User: Here are a glyoxalase/bleomycin resistance/dioxygenase family protein from a Verrucomicrobiota bacterium and an antibody Fv designed against it.

Target: MKLEHIAFDVPEPEKLIAWWCENLGFRRSAPGSAFLLDDSGTAGVEIYRTGETPAAPDYRRMNAMTLHVAFVSADVKADAERLVAAGGTLEKLTLEDPAFHMAIVRDPWGIAIQLCKRAKSIFL

Starting design: VH: QVQLQESGPGLVKPSETLSLTCTVSGGSGPNSINLSGWIRQPPGKGLEWIGSISDSGKTYYNPSLKSRVTISVDTSKNQFSLKMNSMTAADTAVYYCARFDIVVTEIGGETIVTESFYWGQGTLVTVSS VL: QSALTQPPSVSGAPGQRVAISCTGSSADTEGRLYVHWYQQLPRTAPKLLIYGNNNRLSGVPDRFSGSQSGTSASLVITGLQPEDEADYFCQSLDFLLTSRVFGTGTKVTVL

Computed backbone of the complex, before any changes:
């Protein structure tokens, strides 16, 4: 089994897609697609608004450890500064442990973005 | 506590380059992000954002000024600077340095996030022959 | 280029309510305006009062409040005091474009 994508029901999908592409390095899989691909071209995220009841979650009120999207960062401080300058909200920052630098930055819609720099990668 | 002080010439001739330095004293600790910037105010008029720089050196410029502005940071001296080319009488203003800090502190298992805005006193720069 | 538009002046007697509008460019189809509000006393540097439309900084009196609707934001001062006589500026924060502009400024006069 291969992970194809994770999906988020969001209030303003086109605005969120624009922000994620601009600030997190995603691109659409095709013109007008709700699927975003990371730099590797293999990890997918789907962004839409269902209009279903109950409405989309209030991600900002969720604990970041309940749900977040994590990214590899070569410089957690610099990436956190850049995301905050782009309208993100800093929630956690740990830069003192040389084995693991981490930040949590909420995007403008409240989705928790984690930035990770690890001395020991989780990838095989 | 963070304090900011502008330094540089108060008089610049038309067509010359303005060079200002802001010295930052005090600190925000290791778990912080920081954005430093320059703002100006012509006498009796409103505020204009010139640009900002992060500690990592990423710059953000007002598009209407971008062609003649350079902002740089020297973290070893706790300083950041403004250079503005091709000065005219319209550039006569009070120039402020400013800093936005977000500090994250862990106390007793609780995370505390503190946002602070700091402004220098301002320095009047007059463009005249 | 496009500035945030504020009324040039507003006035009120002590104890009264004044409101200051901050209106964004009509060319922006996004319709979302996020602003900071600054107070500037005569011959001093500006002081941040409210960030992100409605978040009052610690130490700012609760008679100051902010709101947003569409392309417009508003700063409201209730129970106007003589020390509130100052210039007030809004500053935009555009989350889709990292551009920052200040409003034209509003002089508040306490009668």
């Amino acid at each position: 089994m291969k992970l194809e994508h994770i999906a988020f029901d969001v209030p303003e999908p086109e605005k969120l897609i624009a922000w994620w592409c601009e600030n997190l390095g995603f691109r659409r899989s095709a013109p007008g697609s709700a699927f975003l691909l990371d730099d590797s071209g293999t990890a997918g995220v789907e962004i839409y608004r269902t209009g279903e009841t109950p409405a989309a979650p209030d991600y900002r009120r969720m604990n970041a450890m309940t749900l977040h999207v994590a990214f590899v960062s070569a410089d957690v401080k610099a990436d956190a500064e850049r995301l905050v300058a782009a309208g993100g909200t800093l929630e956690k920052l740990t830069l003192e442990d040389p084995a693991f630098h981490m930040a949590i930055v909420r995007d403008p819609w409240g989705i928790a973005i984690q930035l990770c720099k690890r001395a020991k990668s989780i990838f095989l | 506590q963070v304090q900011l002080q502008e330094s540089g010439p108060g008089l610049v001739k038309p067509s010359e380059t303005l060079s200002l330095t802001c010295t930052v004293s005090g600190g925000s600790g290791p778990n912080s992000i920081n954005l430093s910037g320059w703002i100006r105010q012509p006498p009796g008029k409103g505020l204009e954002w010139i640009g900002s720089i992060s500690d990592s050196g990423k710059t953000y410029y007002n598009p209407s000024l971008k062609s003649r502005v350079t902002i740089s940071v020297d973290t070893s001296k706790n300083q950041f600077s403004l250079k503005m080319n091709s000065m005219t009488a319209a550039d006569t203003a009070v120039y402020y340095c400013a800093r936005f800090d977000i500090v994250v502190t862990e106390i007793g298992g609780e995370t505390i996030v503190t946002e602070s805005f700091y402004w220098g006193q301002g320095t009047l720069v007059t463009v005249s022959s | 280029q496009s500035a945030l538009t504020q009324p040039p002046s507003v006035s009120g007697a002590p104890g009264q309510r004044v409101a200051i509008s901050c209106t964004g460019s009509s060319a922006d189809t996004e319709g979302r305006l996020y602003v900071h509000w600054y107070q500037q006393l005569p011959r001093t540097a500006p002081k941040l009062l409210i960030y992100g439309n409605n978040n009052r900084l610690s130490g700012v009196p609760d008679r100051f409040s902010g709101s947003q609707s569409g392309t417009s934001a508003s700063l409201v001062i209730t129970g106007l005091q003589p020390e509130d006589e100052a210039d007030y500026f809004c500053q935009s924060l555009d989350f889709l474009l990292t551009s920052r502009v200040f409003g034209t400024g509003t002089k508040v006069t306490v009668l």

How does the design sit?

Reply: The structures and binding outcomes here are all computed, not measured. Binder residues carry HC or LC for heavy or light chain, numbered sequentially along each, and all other residues are the target's.

The Fv lies across a target helix and the neighbouring strand. In CDR-H1, HC I33 rests against A80, E81, V84 and L90, HC P30 touches E96, and HC N31 hydrogen-bonds to E96 and the L95 backbone. In CDR-H2, HC D55 forms a salt bridge with K77. CDR-H3 covers L90, E91 and L93, while CDR-L3 reaches A86, G87 and P108. This is our first reference, the design a mutant is built on and compared with.

User: What does HC I102→L do?

Reply: Predicted affinity is about the same, so the reference stays. Leucine keeps this CDR-H3 position against L90 and adds V84, while HC T111 meets K92. Either aliphatic side chain seems to suit the hydrophobic patch.

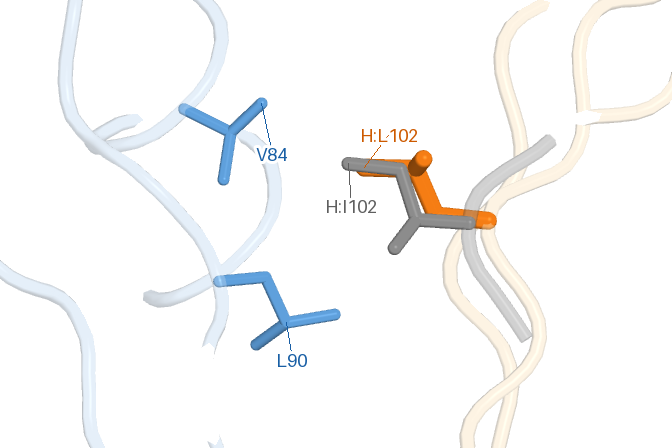
HC I102→L beside V84 and L90, with the old side chain gray, the new one orange and target residues blue. In every panel, a dashed line is a polar contact in that particular model; only those that persist from model to model count as bonds in the text.

User: And HC S56→K?

Reply: Predicted affinity falls, and the edit is dropped. The CDR-H2 serine sits against A78, whereas lysine trades that contact for a salt bridge with D75. A close fit to the helix may be worth more than a flexible charge pair.

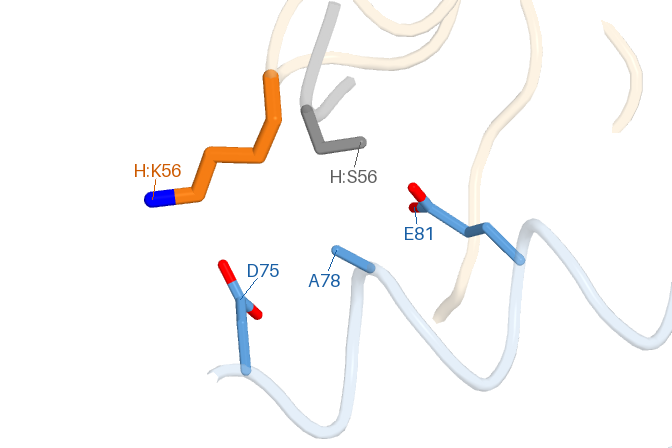
HC S56→K with target D75, A78 and E81.

User: What about HC P30→S with HC N34→Y?

Reply: The pair is predicted to impair binding, so neither is kept. HC S30 hydrogen-bonds to E96 where proline packed. HC N34 has hydrogen bonds to K77 and, through the backbone, E81, but tyrosine only grazes E81. HC D55 also loses its packing on K77, although HC L35 gains A85. The loosened hold on the helix may be the cost, but the edits aren't separated.

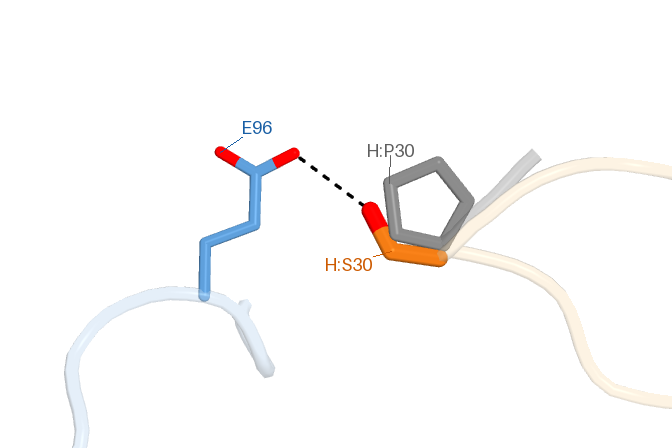
HC P30→S beside target E96.

User: How does HC N31→Y with HC I33→L fare?

Reply: Predicted affinity is far lower, and the reference stands. These positions normally supply hydrogen bonds to L95 and E96 and hydrophobic packing between helix and strand. The mutant cannot be placed reliably, so its contacts can't show which edit is responsible.

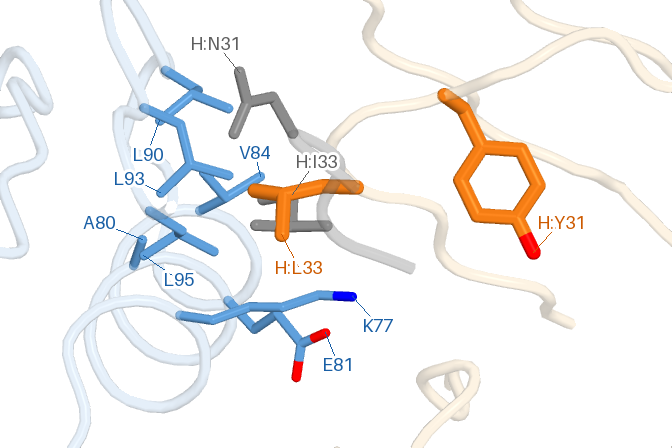
HC N31→Y and HC I33→L with target residues including E81, V84, L90 and L95.

User: And HC P30→I?

Reply: Predicted affinity rises, making this mutant the reference. Proline touches only E96, while isoleucine reaches L95 too, plausibly covering more of that hydrophobic side chain. HC N31 shifts its packing from E96 to L93, and LC L97 settles against A85.

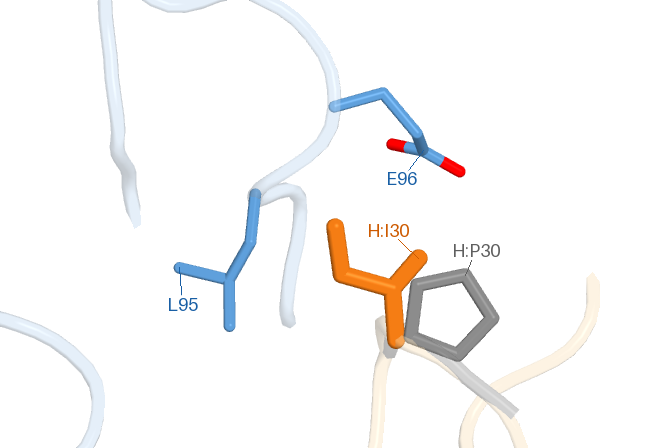
HC P30→I beside target L95 and E96.

User: What happens with HC I33→H and LC L96→F?

Reply: Predicted affinity decreases sharply, and both are discarded. In the reference, HC I33 nestles against V84 and L90, while LC L96 just brushes A85. No dependable pose emerges for the mutant. Polar histidine may suit that hydrophobic site poorly, but the phenylalanine could also contribute.

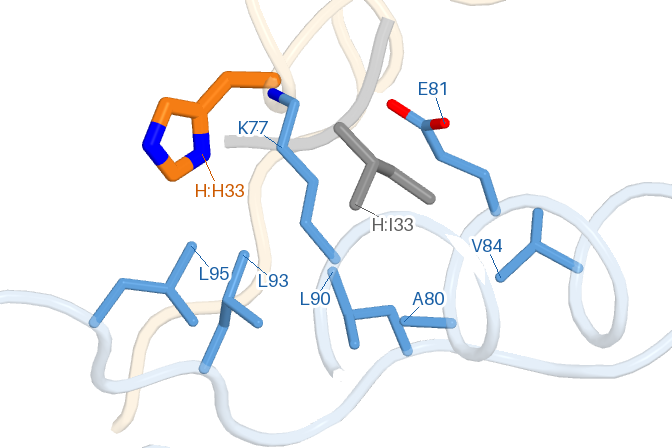
HC I33→H laid onto the earlier design's pose, near target A80, E81, V84 and L90.

User: What about LC F95→L?

Reply: Predicted affinity hardly moves, so phenylalanine stays. It only skims A86 and G87 in this reference, and leucine does likewise while brushing W19. Such light contact seems not to need the ring.

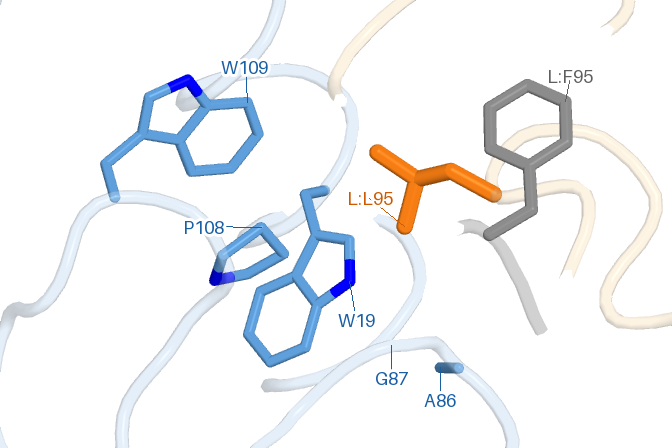
LC F95→L with target W19, A86, G87, P108 and W109.

User: And HC N31→Y with LC L97→K?

Reply: Predicted affinity falls steeply, and neither carries forward. Tyrosine lies against L95 and E96 without asparagine's hydrogen bonds, and HC I30 loses both residues. LC K97 gives up leucine's packing and backbone hydrogen bond with A85. New contacts elsewhere, including HC I102 on V84, apparently don't compensate. Both mutants containing HC N31→Y fare much worse, which suggests the asparagine matters, though it is never edited alone.

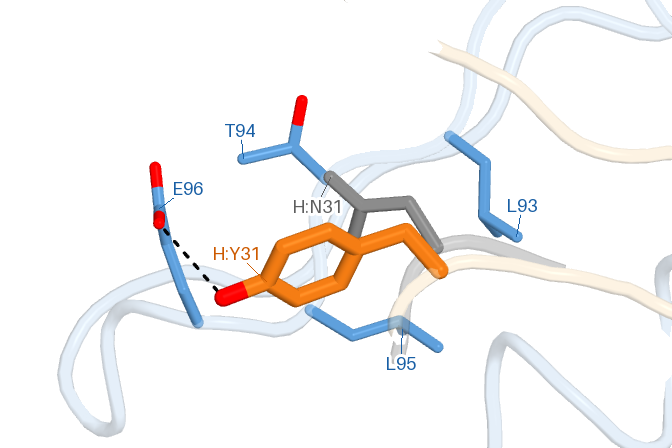
HC N31→Y beside target L93, T94, L95 and E96.

User: What do HC L35→Y and HC D101→S do?

Reply: They are predicted to improve binding, and both enter the reference. HC L35 has no stable target contact, but tyrosine lies against E81 and hydrogen-bonds to its backbone. HC S54 and HC S56 also gain hydrogen bonds to E81, while HC N34 loses its bond to K77 and LC L97 its packing on A85. The network around E81 is a plausible cause. HC position 101 has no lasting contact either way, but could act indirectly.

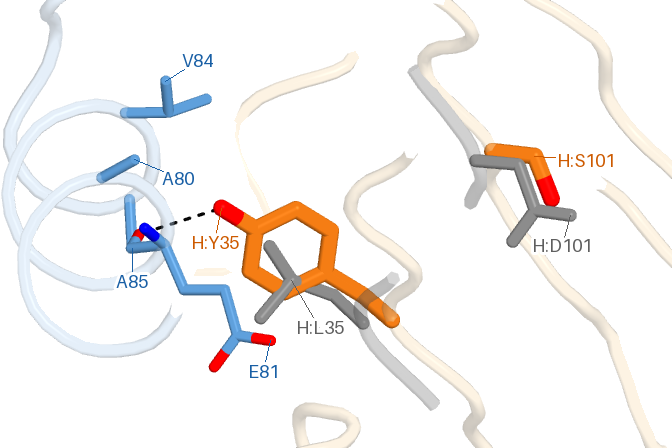
HC L35→Y and HC D101→S with target A80, E81, V84 and A85.

User: How about HC I33→L with LC G31→D?

Reply: Predicted affinity is essentially unchanged, and the reference stays. Leucine retains E81, V84 and L90 and adds A80 and L93, while LC position 31 has no firm contact before or after. Leucine's fit here casts further suspicion on HC N31→Y in their earlier pairing, although the background differs.

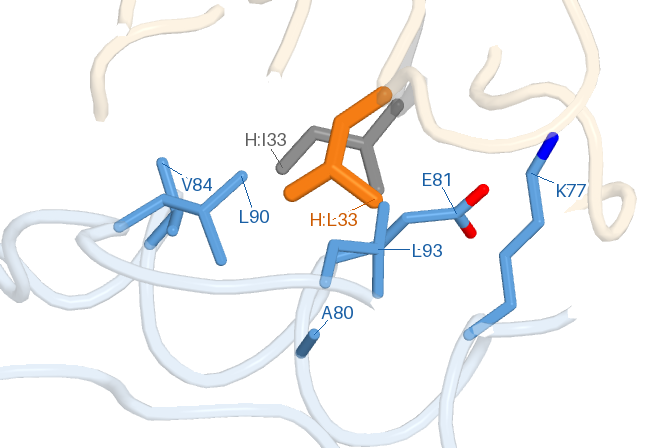
HC I33→L among target K77, A80, E81, V84, L90 and L93.

User: And LC G31→D with LC T98→V?

Reply: Predicted affinity stays about level, so this mutant is set aside. LC T98 has no consistent contact in the current reference, whereas valine rests on A85. LC D31 again fails to engage the target. The added packing brings no evident gain in this pairing.

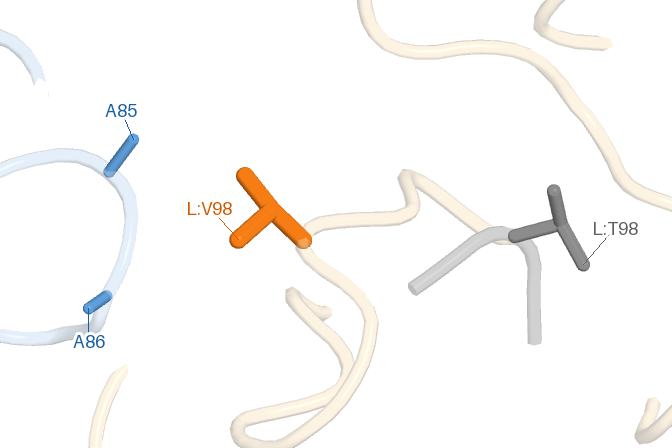
LC T98→V near target A85 and A86, with the old binder laid onto the new pose.

User: What about HC F100→H with LC T98→V?

Reply: Predicted affinity increases, and this becomes the reference. Valine again picks up A85, while neither side chain at HC position 100 holds a target contact. Since valine brings no gain alongside LC G31→D, the histidine or the combination may matter, perhaps by shaping CDR-H3. The contacts don't explain the difference.

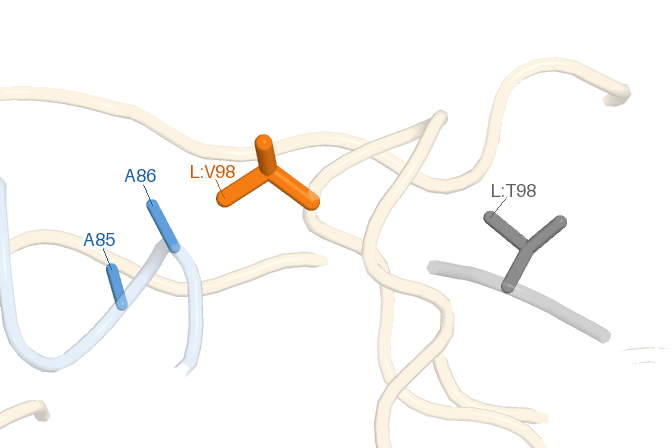
LC T98→V beside target A85 and A86, with the old binder overlaid on the new pose.

User: What follows from HC I30→E with HC D55→Q?

Reply: Predicted affinity is much lower, so both are dropped. Glutamate only grazes K77 and L95, replacing isoleucine's packing on L95 and E96. Glutamine removes a like charge near E81 but forfeits the K77 salt bridge. HC Y35 and HC S54 also lose their hydrogen bonds to E81. These losses seem to outweigh gains such as a salt bridge from HC E106 to K92.

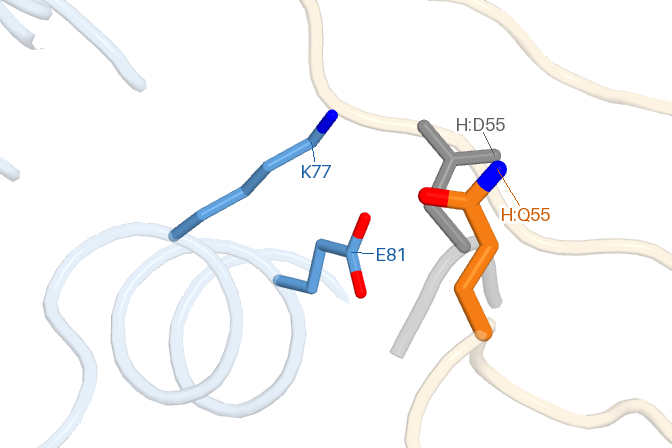
HC D55→Q with target K77 and E81.

User: And HC Y60→W?

Reply: There is little change in predicted affinity, and tyrosine remains. Both rings rest on A85, so the larger one appears to find nothing more to cover.

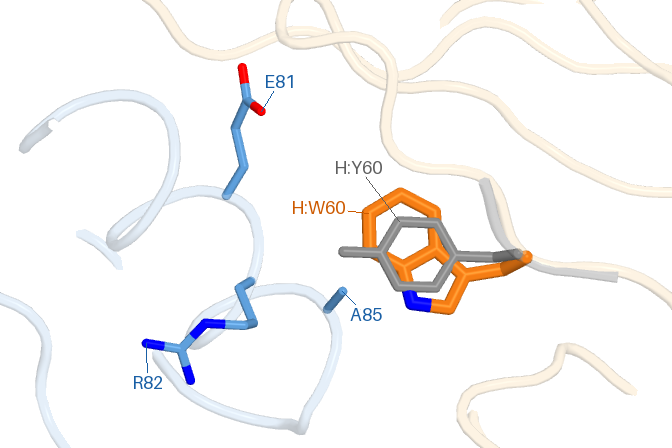
HC Y60→W near target E81, R82 and A85.

User: How does HC S32→D with HC V113→W fare?

Reply: It is predicted to impair binding severely, and the reference holds. Aspartate preserves serine's backbone hydrogen bond to K77, but tryptophan lies on T89 where valine lay on E91. HC I33 trades V84 for L93, and HC V104 loses L93. The bulky ring may disturb packing along the strand, though the added charge can't be excluded as a cause.

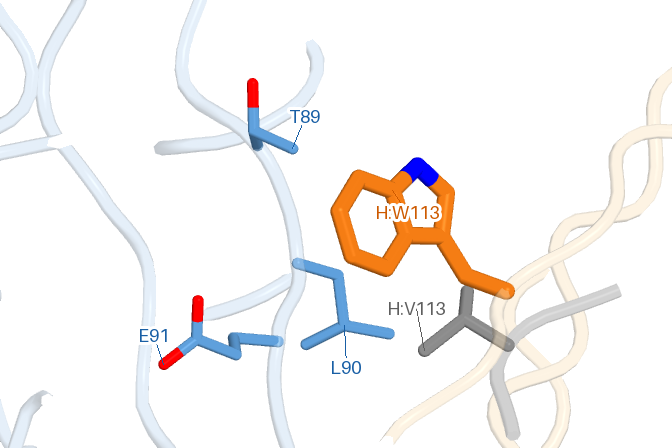
HC V113→W beside target T89, L90 and E91.

User: What about LC R32→K with LC F95→L?

Reply: Predicted affinity is similar, so neither is adopted. Arginine sits near the like-charged R60, while lysine has no settled contact. Leucine swaps packing on G87 for a light touch on A86 and G87. Both effects may be small, or they may cancel.

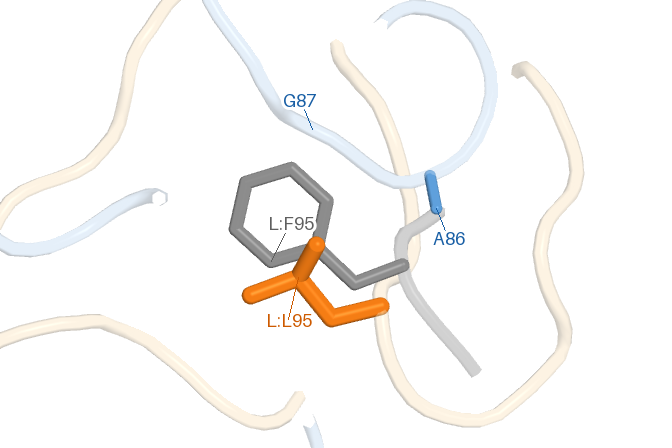
LC F95→L beside target A86 and G87.

User: And HC I102→G with LC F95→I?

Reply: Predicted affinity decreases greatly, and the mutant is rejected. Glycine scarcely reaches L90, which HC I102 covers, and LC position 95 moves from G87 to W19. Leucine is tolerated at both positions, so removing the HC side chain altogether seems the likelier cause, but neither edit is isolated.

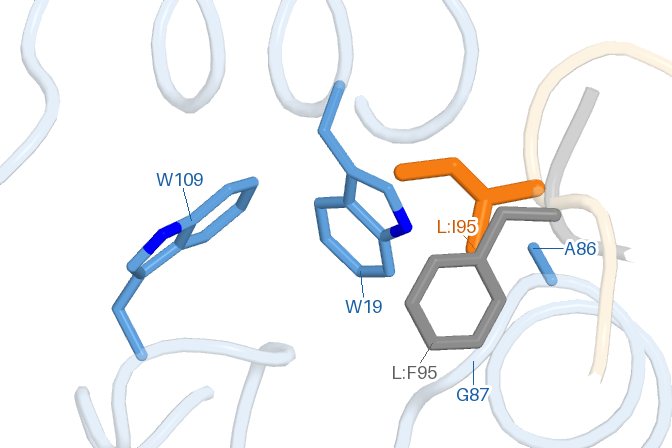
LC F95→I with target W19, A86, G87 and W109.

User: Which design is best overall?

Reply: It is the reference carrying HC P30→I, HC L35→Y, HC F100→H, HC D101→S and LC T98→V. Its predicted affinity is far higher than the starting design's, and its interface is modelled with confidence.

Final design: VH: QVQLQESGPGLVKPSETLSLTCTVSGGSGINSINYSGWIRQPPGKGLEWIGSISDSGKTYYNPSLKSRVTISVDTSKNQFSLKMNSMTAADTAVYYCARHSIVVTEIGGETIVTESFYWGQGTLVTVSS VL: QSALTQPPSVSGAPGQRVAISCTGSSADTEGRLYVHWYQQLPRTAPKLLIYGNNNRLSGVPDRFSGSQSGTSASLVITGLQPEDEADYFCQSLDFLLVSRVFGTGTKVTVL

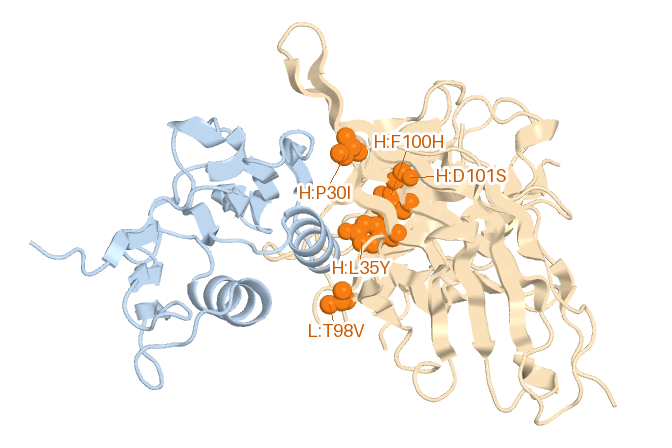
The final complex, with the target pale blue, the binder pale orange and side chains that differ from the start as orange spheres.

User: What does this target want from a binder?

Reply: The predictions favor aliphatic side chains over its hydrophobic surface: isoleucine at HC 30 against L95, isoleucine or leucine at HC 33 and HC 102 around V84 and L90, and HC V104 and HC V113 along the strand. They also favor well-placed polar groups: HC N31 bonding to L95 and E96, HC D55 pairing with K77, and HC Y35, HC S54 and HC S56 surrounding E81. HC H100, HC S101 and LC V98 come from favorable pairs, with their individual contributions unresolved. HC 60 accepts tyrosine or tryptophan, and LC 95 phenylalanine or leucine.

The predictions disfavor lysine at HC 56. On the weaker evidence of paired edits, they also argue against bulky rings at HC 31, HC 34 and HC 113, histidine at HC 33, serine or glutamate at HC 30, glycine at HC 102, and giving up the K77 salt bridge.